The target is the flagellar hook-basal body complex protein FliE, from the FCB group.

Target sequence: MEIHPQKEMDRSTAPGPSDGPAFKDVLKEFVGDVNDLQTGADAKIASFAAGEVADVHEVMIAVEKANIALDLTLEIRNRLIEAYQELMRMAV

Starting minibinder: DEEAEKLKKQIKILVQMVVGIVNFFMKKIKDEKFTKKLEELGKEIAKLEKKLEETDDDDIDKLKELLEDAFDYLAALLLIAKAWVKADQ

The predicted pose of the binder on its target:
């Protein structure tokens, strides 16, 4: 009985079987992670230009991954916009 | 029933979104670990589509369950993408 029973929030709350994060929260985190990846790639470019990185291959790999992540972000955004427009056409 | 029709349409829209993003992502990456997870998700979406076809228009509770599943699959897709962004870096 020593466990913390005061998480009032729950006990009679609902059924939501999945404890995973909601789509909106995951999307927000994903966009943040993509921004970090872009910033990291930019920092590697700057370090190479300053002569602080000997191997340009490392910079090119970081840039390519950041570009793919951005493309995926845009694809998700475009499909969300399409989904929203489709629902608006069905609005009663 | 108007509510049932809205639910079915919402489910179909979400399914199409997940499938499209899965296909796009699989074209962009070569890491088998992640493409395998994307393929598994594609199989789950196909099962959801089959369940939708088999669901009576009157079964609002089942349709709500399927809609929730579709949102969970979309969230799962983003978690796969997030894990890929974080991998090796």
């Amino acid at each position: 009985m020593e466990i913390h029973p005061q998480k009032e929030m729950d006990r009679s709350t609902a059924p939501g079987p999945s404890d995973g994060p909601a789509f909106k929260d995951v999307l927000k985190e994903f966009v943040g992670d993509v921004n970090d990846l872009q910033t990291g790639a930019d920092a590697k470019i700057a370090s190479f230009a300053a002569g602080e990185v000997a191997d340009v291959h490392e910079v090119m790999i970081a840039v390519e991954k950041a570009n793919i992540a951005l493309d995926l972000t845009l694809e998700i955004r475009n499909r969300l916009i399409e989904a929203y427009q489709e629902l608006m056409r069905m609005a009663v | 029933d108007e509510e049932a029709e809205k639910l079915k349409k919402q489910i179909k829209i979400l399914v199409q979104m997940v499938v499209g993003i899965v296909n796009f992502f699989m074209k962009k990456i070569k890491d088998e670990k992640f493409t395998k997870k994307l393929e598994e998700l594609g199989k789950e979406i196909a099962k959801l589509e089959k369940k939708l076809e088999e669901t009576d228009d009157d079964d609002i509770d089942k349709l709500k369950e399927l809609l929730e599943d579709a949102f969970d699959y979309l969230a799962a897709l983003l978690l796969i993408a997030k894990a890929w962004v974080k991998a090796d870096q």

All structures and binding outcomes here come from computation, not from measurement.

The first candidate is L7A/M17L, both in the binder's first helix. L7 has no lasting contact with FliE, while M17 rests against target R79 and L80. The pair ranks lower than the starting design. L17 keeps both partners and A7 gains none, but the binder shifts position. The contacts don't explain the loss.

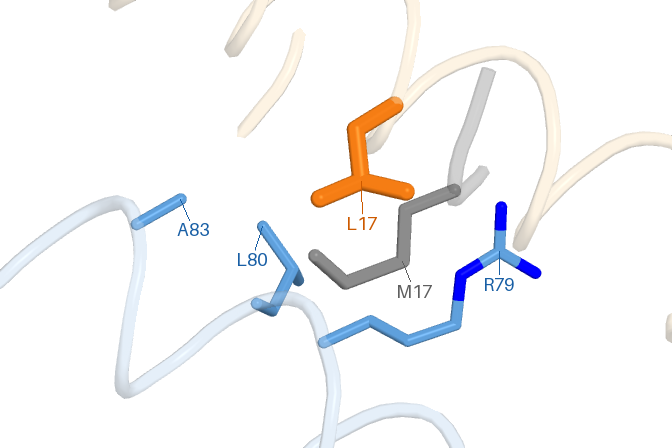
M17L near target R79, L80 and A83, with the old binder laid onto the new pose (old side chain gray, new orange, target residues blue). The close-ups each come from a single predicted structure, whose polar contacts are dashed; a bond that most other predictions lack is treated as absent in the text.

M17L/K28R combines the same leucine with a change further along the helix, where K28 touches target I68 and forms a salt bridge with D71. This is predicted to be neutral, so the starting design remains the incumbent. L17 again meets target R79 and L80, while R28 loses the bridge and only grazes I68. Leucine seems tolerable, which casts suspicion on L7A in the previous candidate.

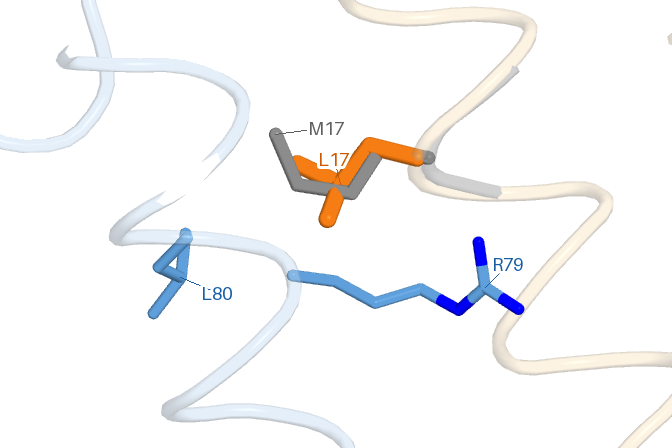
M17L beside target R79 and L80, with the old binder laid onto the new pose.

Next comes I13N/V85I. I13, in the first helix, lies against target A83, E86 and L87. V85, in the third, contacts target F30, D33 and L37, with a backbone hydrogen bond to K65. Predicted affinity falls. I85 keeps those partners and adds target V34 and A69, but N13 offers only a hydrogen bond to E86. That bond may be poor compensation for lost hydrophobic packing.

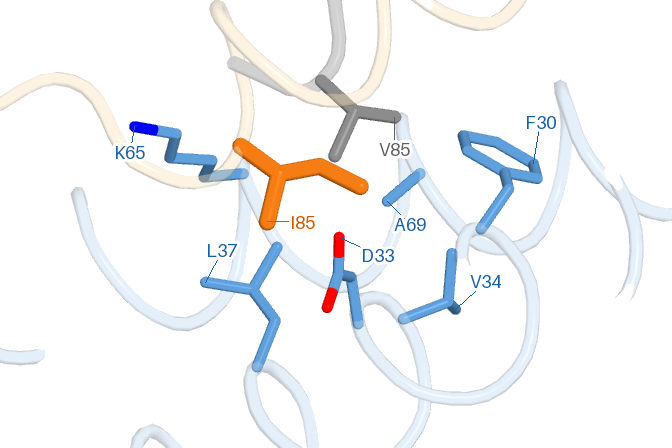
V85I among target F30, D33, V34, L37, K65 and A69.

G20A/F25W enlarges two first-helix residues: G20, which skims target R79, and F25, which leans on target L72. The candidate comes out behind in the prediction. A20 now presses against R79 and W25 still meets L72, but the pose moves. The added bulk may disturb how the helix sits.

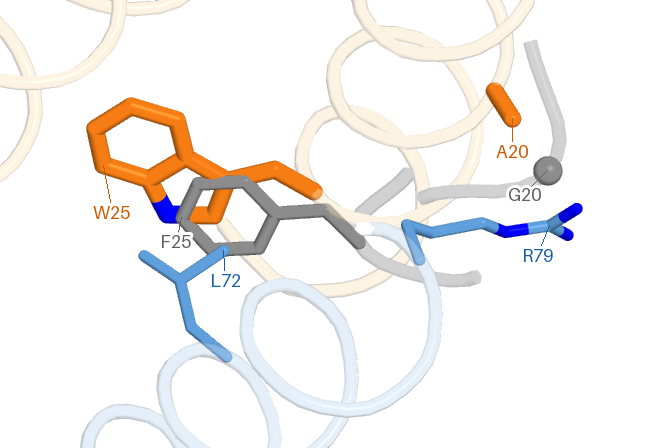
G20A and F25W with target L72 and R79.

M17K/L74K changes the methionine beside target R79 and L80 and a third-helix leucine that touches target F23. It ranks far lower, with no reliable placement of the binder. There are no new contacts to trust, but burying lysine against nonpolar groups is generally costly, and K17 could also repel target R79.

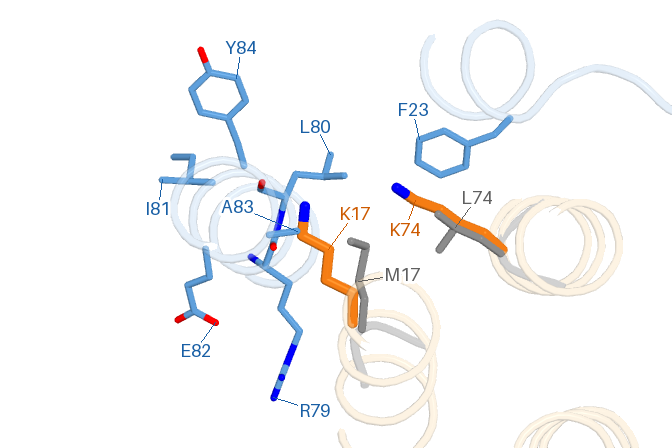
M17K and L74K laid onto the earlier design's pose, near target residues including F23, R79 and L80.

In F24Y/E68M, a hydroxyl is added to the first-helix ring that lies across target D71, L72 and E75. E68, in the third helix, has no stable partner on FliE. The combination is predicted to be deleterious. Y24 keeps the same neighbors and M68 brushes target D19, but the binder moves and its K28 loses the bridge to D71. The hydroxyl may be hard to accommodate, though its effect isn't isolated.

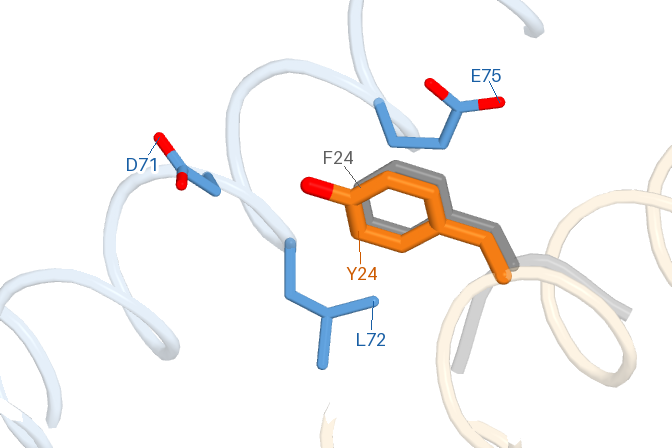
F24Y against target D71, L72 and E75.

F24Y/A81F pairs that tyrosine with a change at A81, a small third-helix residue facing target F30. Predicted affinity falls sharply. F81 reaches target F30 and L72, while Y24, in a shifted pose, only skims D71 and L72. A ring in place of a methyl group plausibly wedges the surfaces apart.

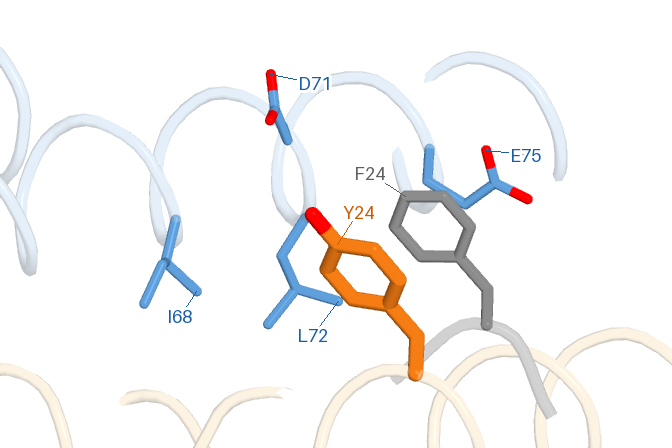
F24Y with target I68, D71, L72 and E75.

Q10K/L78I alters first-helix Q10, which grazes target L87, and third-helix L78, which sits against target F23, V26 and L27. This candidate ranks higher and becomes the incumbent, carrying both changes forward. K10 still only grazes L87, whereas I78 keeps the leucine's partners and adds target F30 and I76. Isoleucine branches closer to the backbone, and that shape may suit this hydrophobic patch better, although K10 could also contribute.

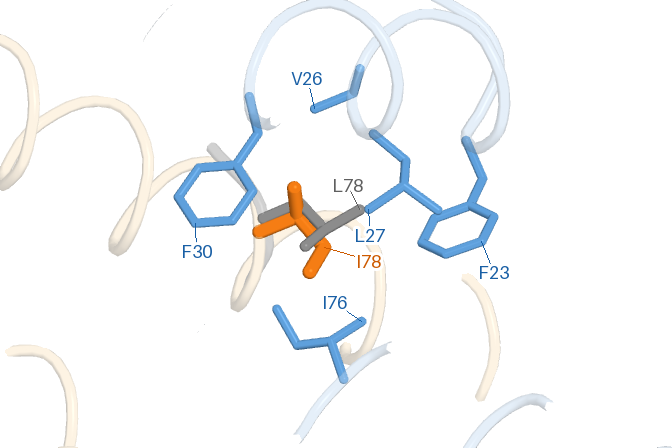
L78I among target F23, V26, L27, F30 and I76.

K10F/A75W places aromatic rings at two points of light contact: K10 by target L87, and third-helix A75 by target F23. By the score, it is inferior to the incumbent. F10 settles against L87 and W75 covers target A22, F23 and V26. However, binder I78 loses target F30, and binder L79 loses target V26. The new packing may come at the expense of a better existing fit.

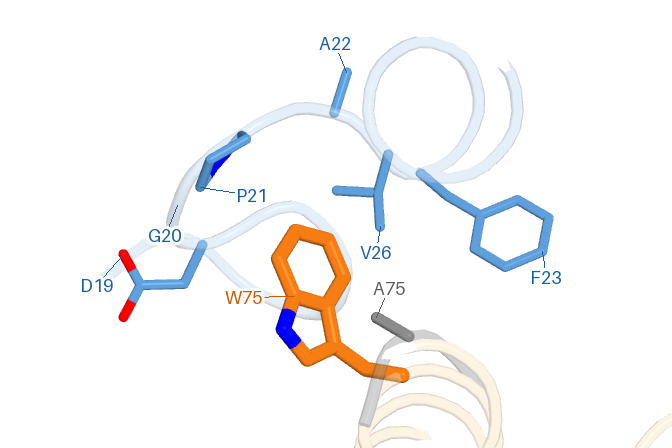
A75W near the target stretch from D19 to F23, along with V26.

F71M/Y73G replaces two third-helix aromatics, neither in steady contact with FliE. The ranking is essentially unchanged, and the incumbent stays. Neither new residue engages the target, which probably explains the indifference.

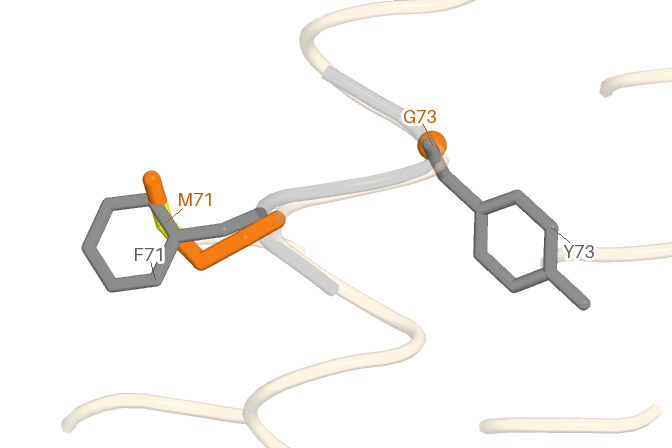
F71M and Y73G, with no target residue close enough to draw.

Back in the first helix, E5D/F24E shortens a residue with no regular target contact and replaces the ring lying on target D71, L72 and E75. The pair comes out behind in the prediction. D5 stays out of the interface, the pose shifts, and E24 retains only E75, putting two negative charges close together. Repulsion and lost packing on L72 are the likely costs.

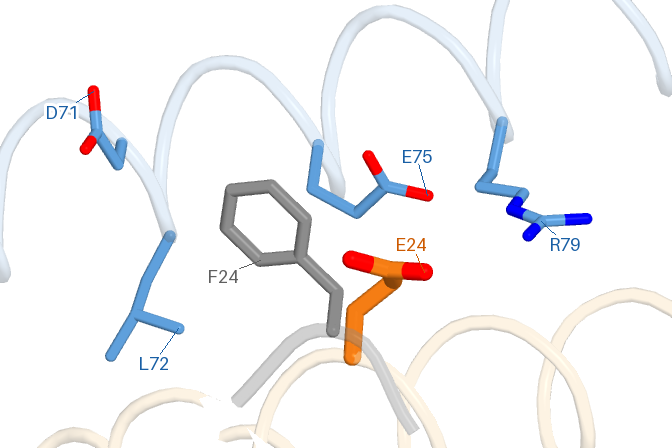
F24E near target D71, L72, E75 and R79.

M17W/W84Y changes both contacting helices. M17 adjoins target R79 and L80, while W84 spans target K65, I68 and A69 and makes a backbone hydrogen bond to K65. The result is predicted to be strongly deleterious, and no dependable pose emerges. Tryptophan may be too large at 17, tyrosine may cover too little at 84, or both.

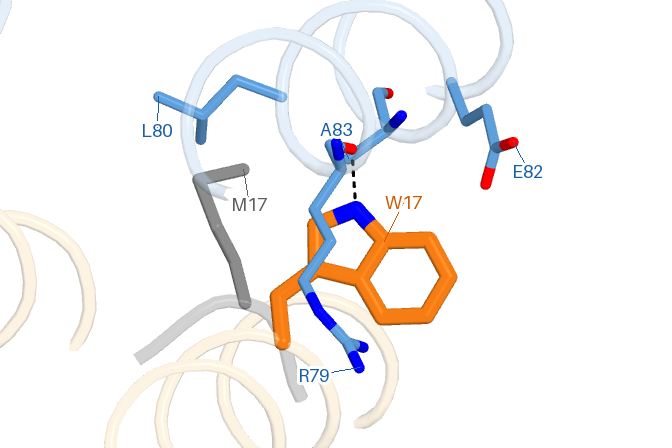
M17W with target R79, L80, E82 and A83.

F71M/A75I returns to the third helix, where F71 has no steady target contact and A75 just brushes target F23. Predicted affinity rises, and both changes join the incumbent. M71 and I75 now both nestle against F23, probably shielding its ring more fully. F71M brought no gain alongside Y73G, so the benefit may come from I75 or from the two working together.

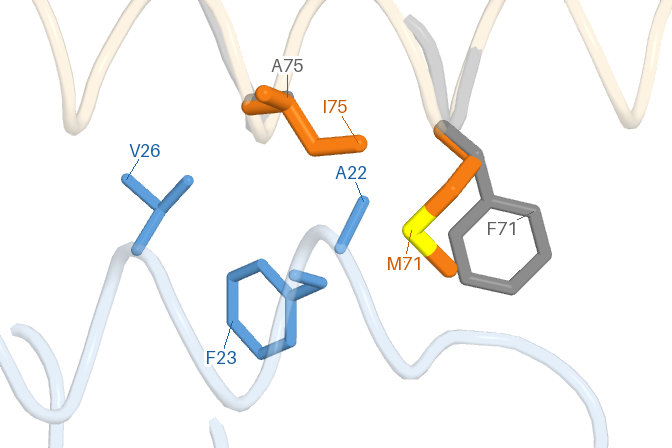
A75I and F71M beside target A22, F23 and V26.

V19L/F24G changes first-helix V19, which has no consistent target partner, and removes the side chain facing target D71, L72 and E75. It ranks lower. L19 finds no partner, and G24 hardly reaches E75. Binder K28 switches its salt bridge from target D71 to E75, and binder K9 loses its bridge to target E86. With no charge introduced, the loss suggests that the ring's packing matters in itself.

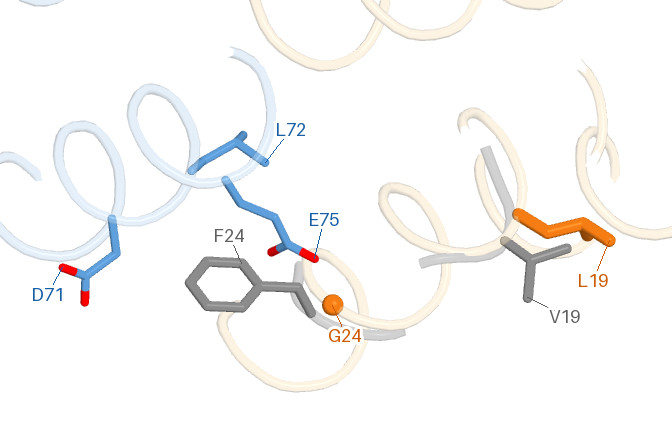
F24G and V19L, shown with target D71, L72 and E75.

K6I/M17L alters K6, which touches target M90 from early in the first helix, and the methionine on target R79 and L80. Predicted affinity holds about level, so neither change is kept. I6 and L17 preserve those contacts, again suggesting that leucine can stand in for methionine at 17.

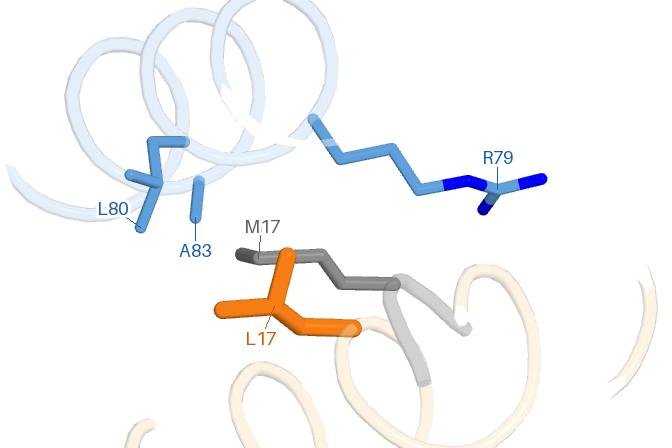
M17L next to target R79, L80 and A83.

I13R/A81F replaces the isoleucine against target A83, E86 and L87 and the alanine against target F30. This candidate is far inferior by the score. F81 reaches target F30, L72 and I76, but the binder shifts, R13 has no stable contact, and binder K9 loses target E86 and M90. Both candidates containing A81F fare very poorly, which points to crowding, though losing I13 may also hurt.

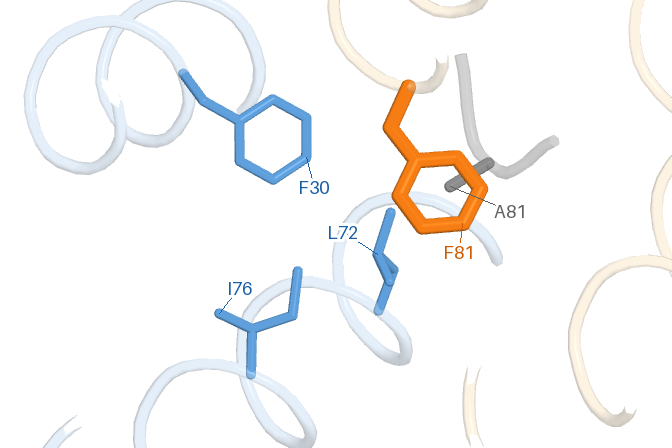
A81F among target F30, L72 and I76.

The best design overall carries Q10K/F71M/A75I/L78I. It ranks higher than the start and has a confidently predicted interface.

Final sequence: DEEAEKLKKKIKILVQMVVGIVNFFMKKIKDEKFTKKLEELGKEIAKLEKKLEETDDDDIDKLKELLEDAMDYLIALILIAKAWVKADQ

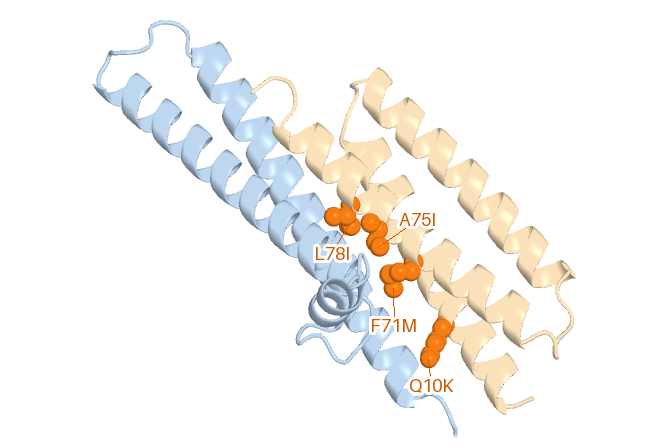
The final complex, with FliE pale blue, the binder pale orange and side chains that differ from the start as orange spheres.

Against FliE, the predictions favor two helices presenting a closely fitted, mostly hydrophobic face. On the binder's first helix, that means isoleucine at 13 against target A83 and L87, methionine or leucine at 17 against target R79 and L80, and phenylalanine at 24 over target L72, supported by binder I21 and F25. On the third, they favor medium-sized nonpolar side chains (M71, L74, I75 and I78) around target F23, a small alanine at 81 opposite target F30, and W84 and V85 near target K65. Binder lysines add salt bridges to target D33, D71 and E86, though the D71 bridge appears dispensable.

Because the changes came in pairs, lessons about single positions remain inferences. Still, the predictions argue against polar or charged replacements at binder positions 13, 17, 24 and 74, against removing the ring at 24, and against bulky aromatics at 17, 75 and 81. Extra contact seems most useful when it leaves the neighboring packing intact.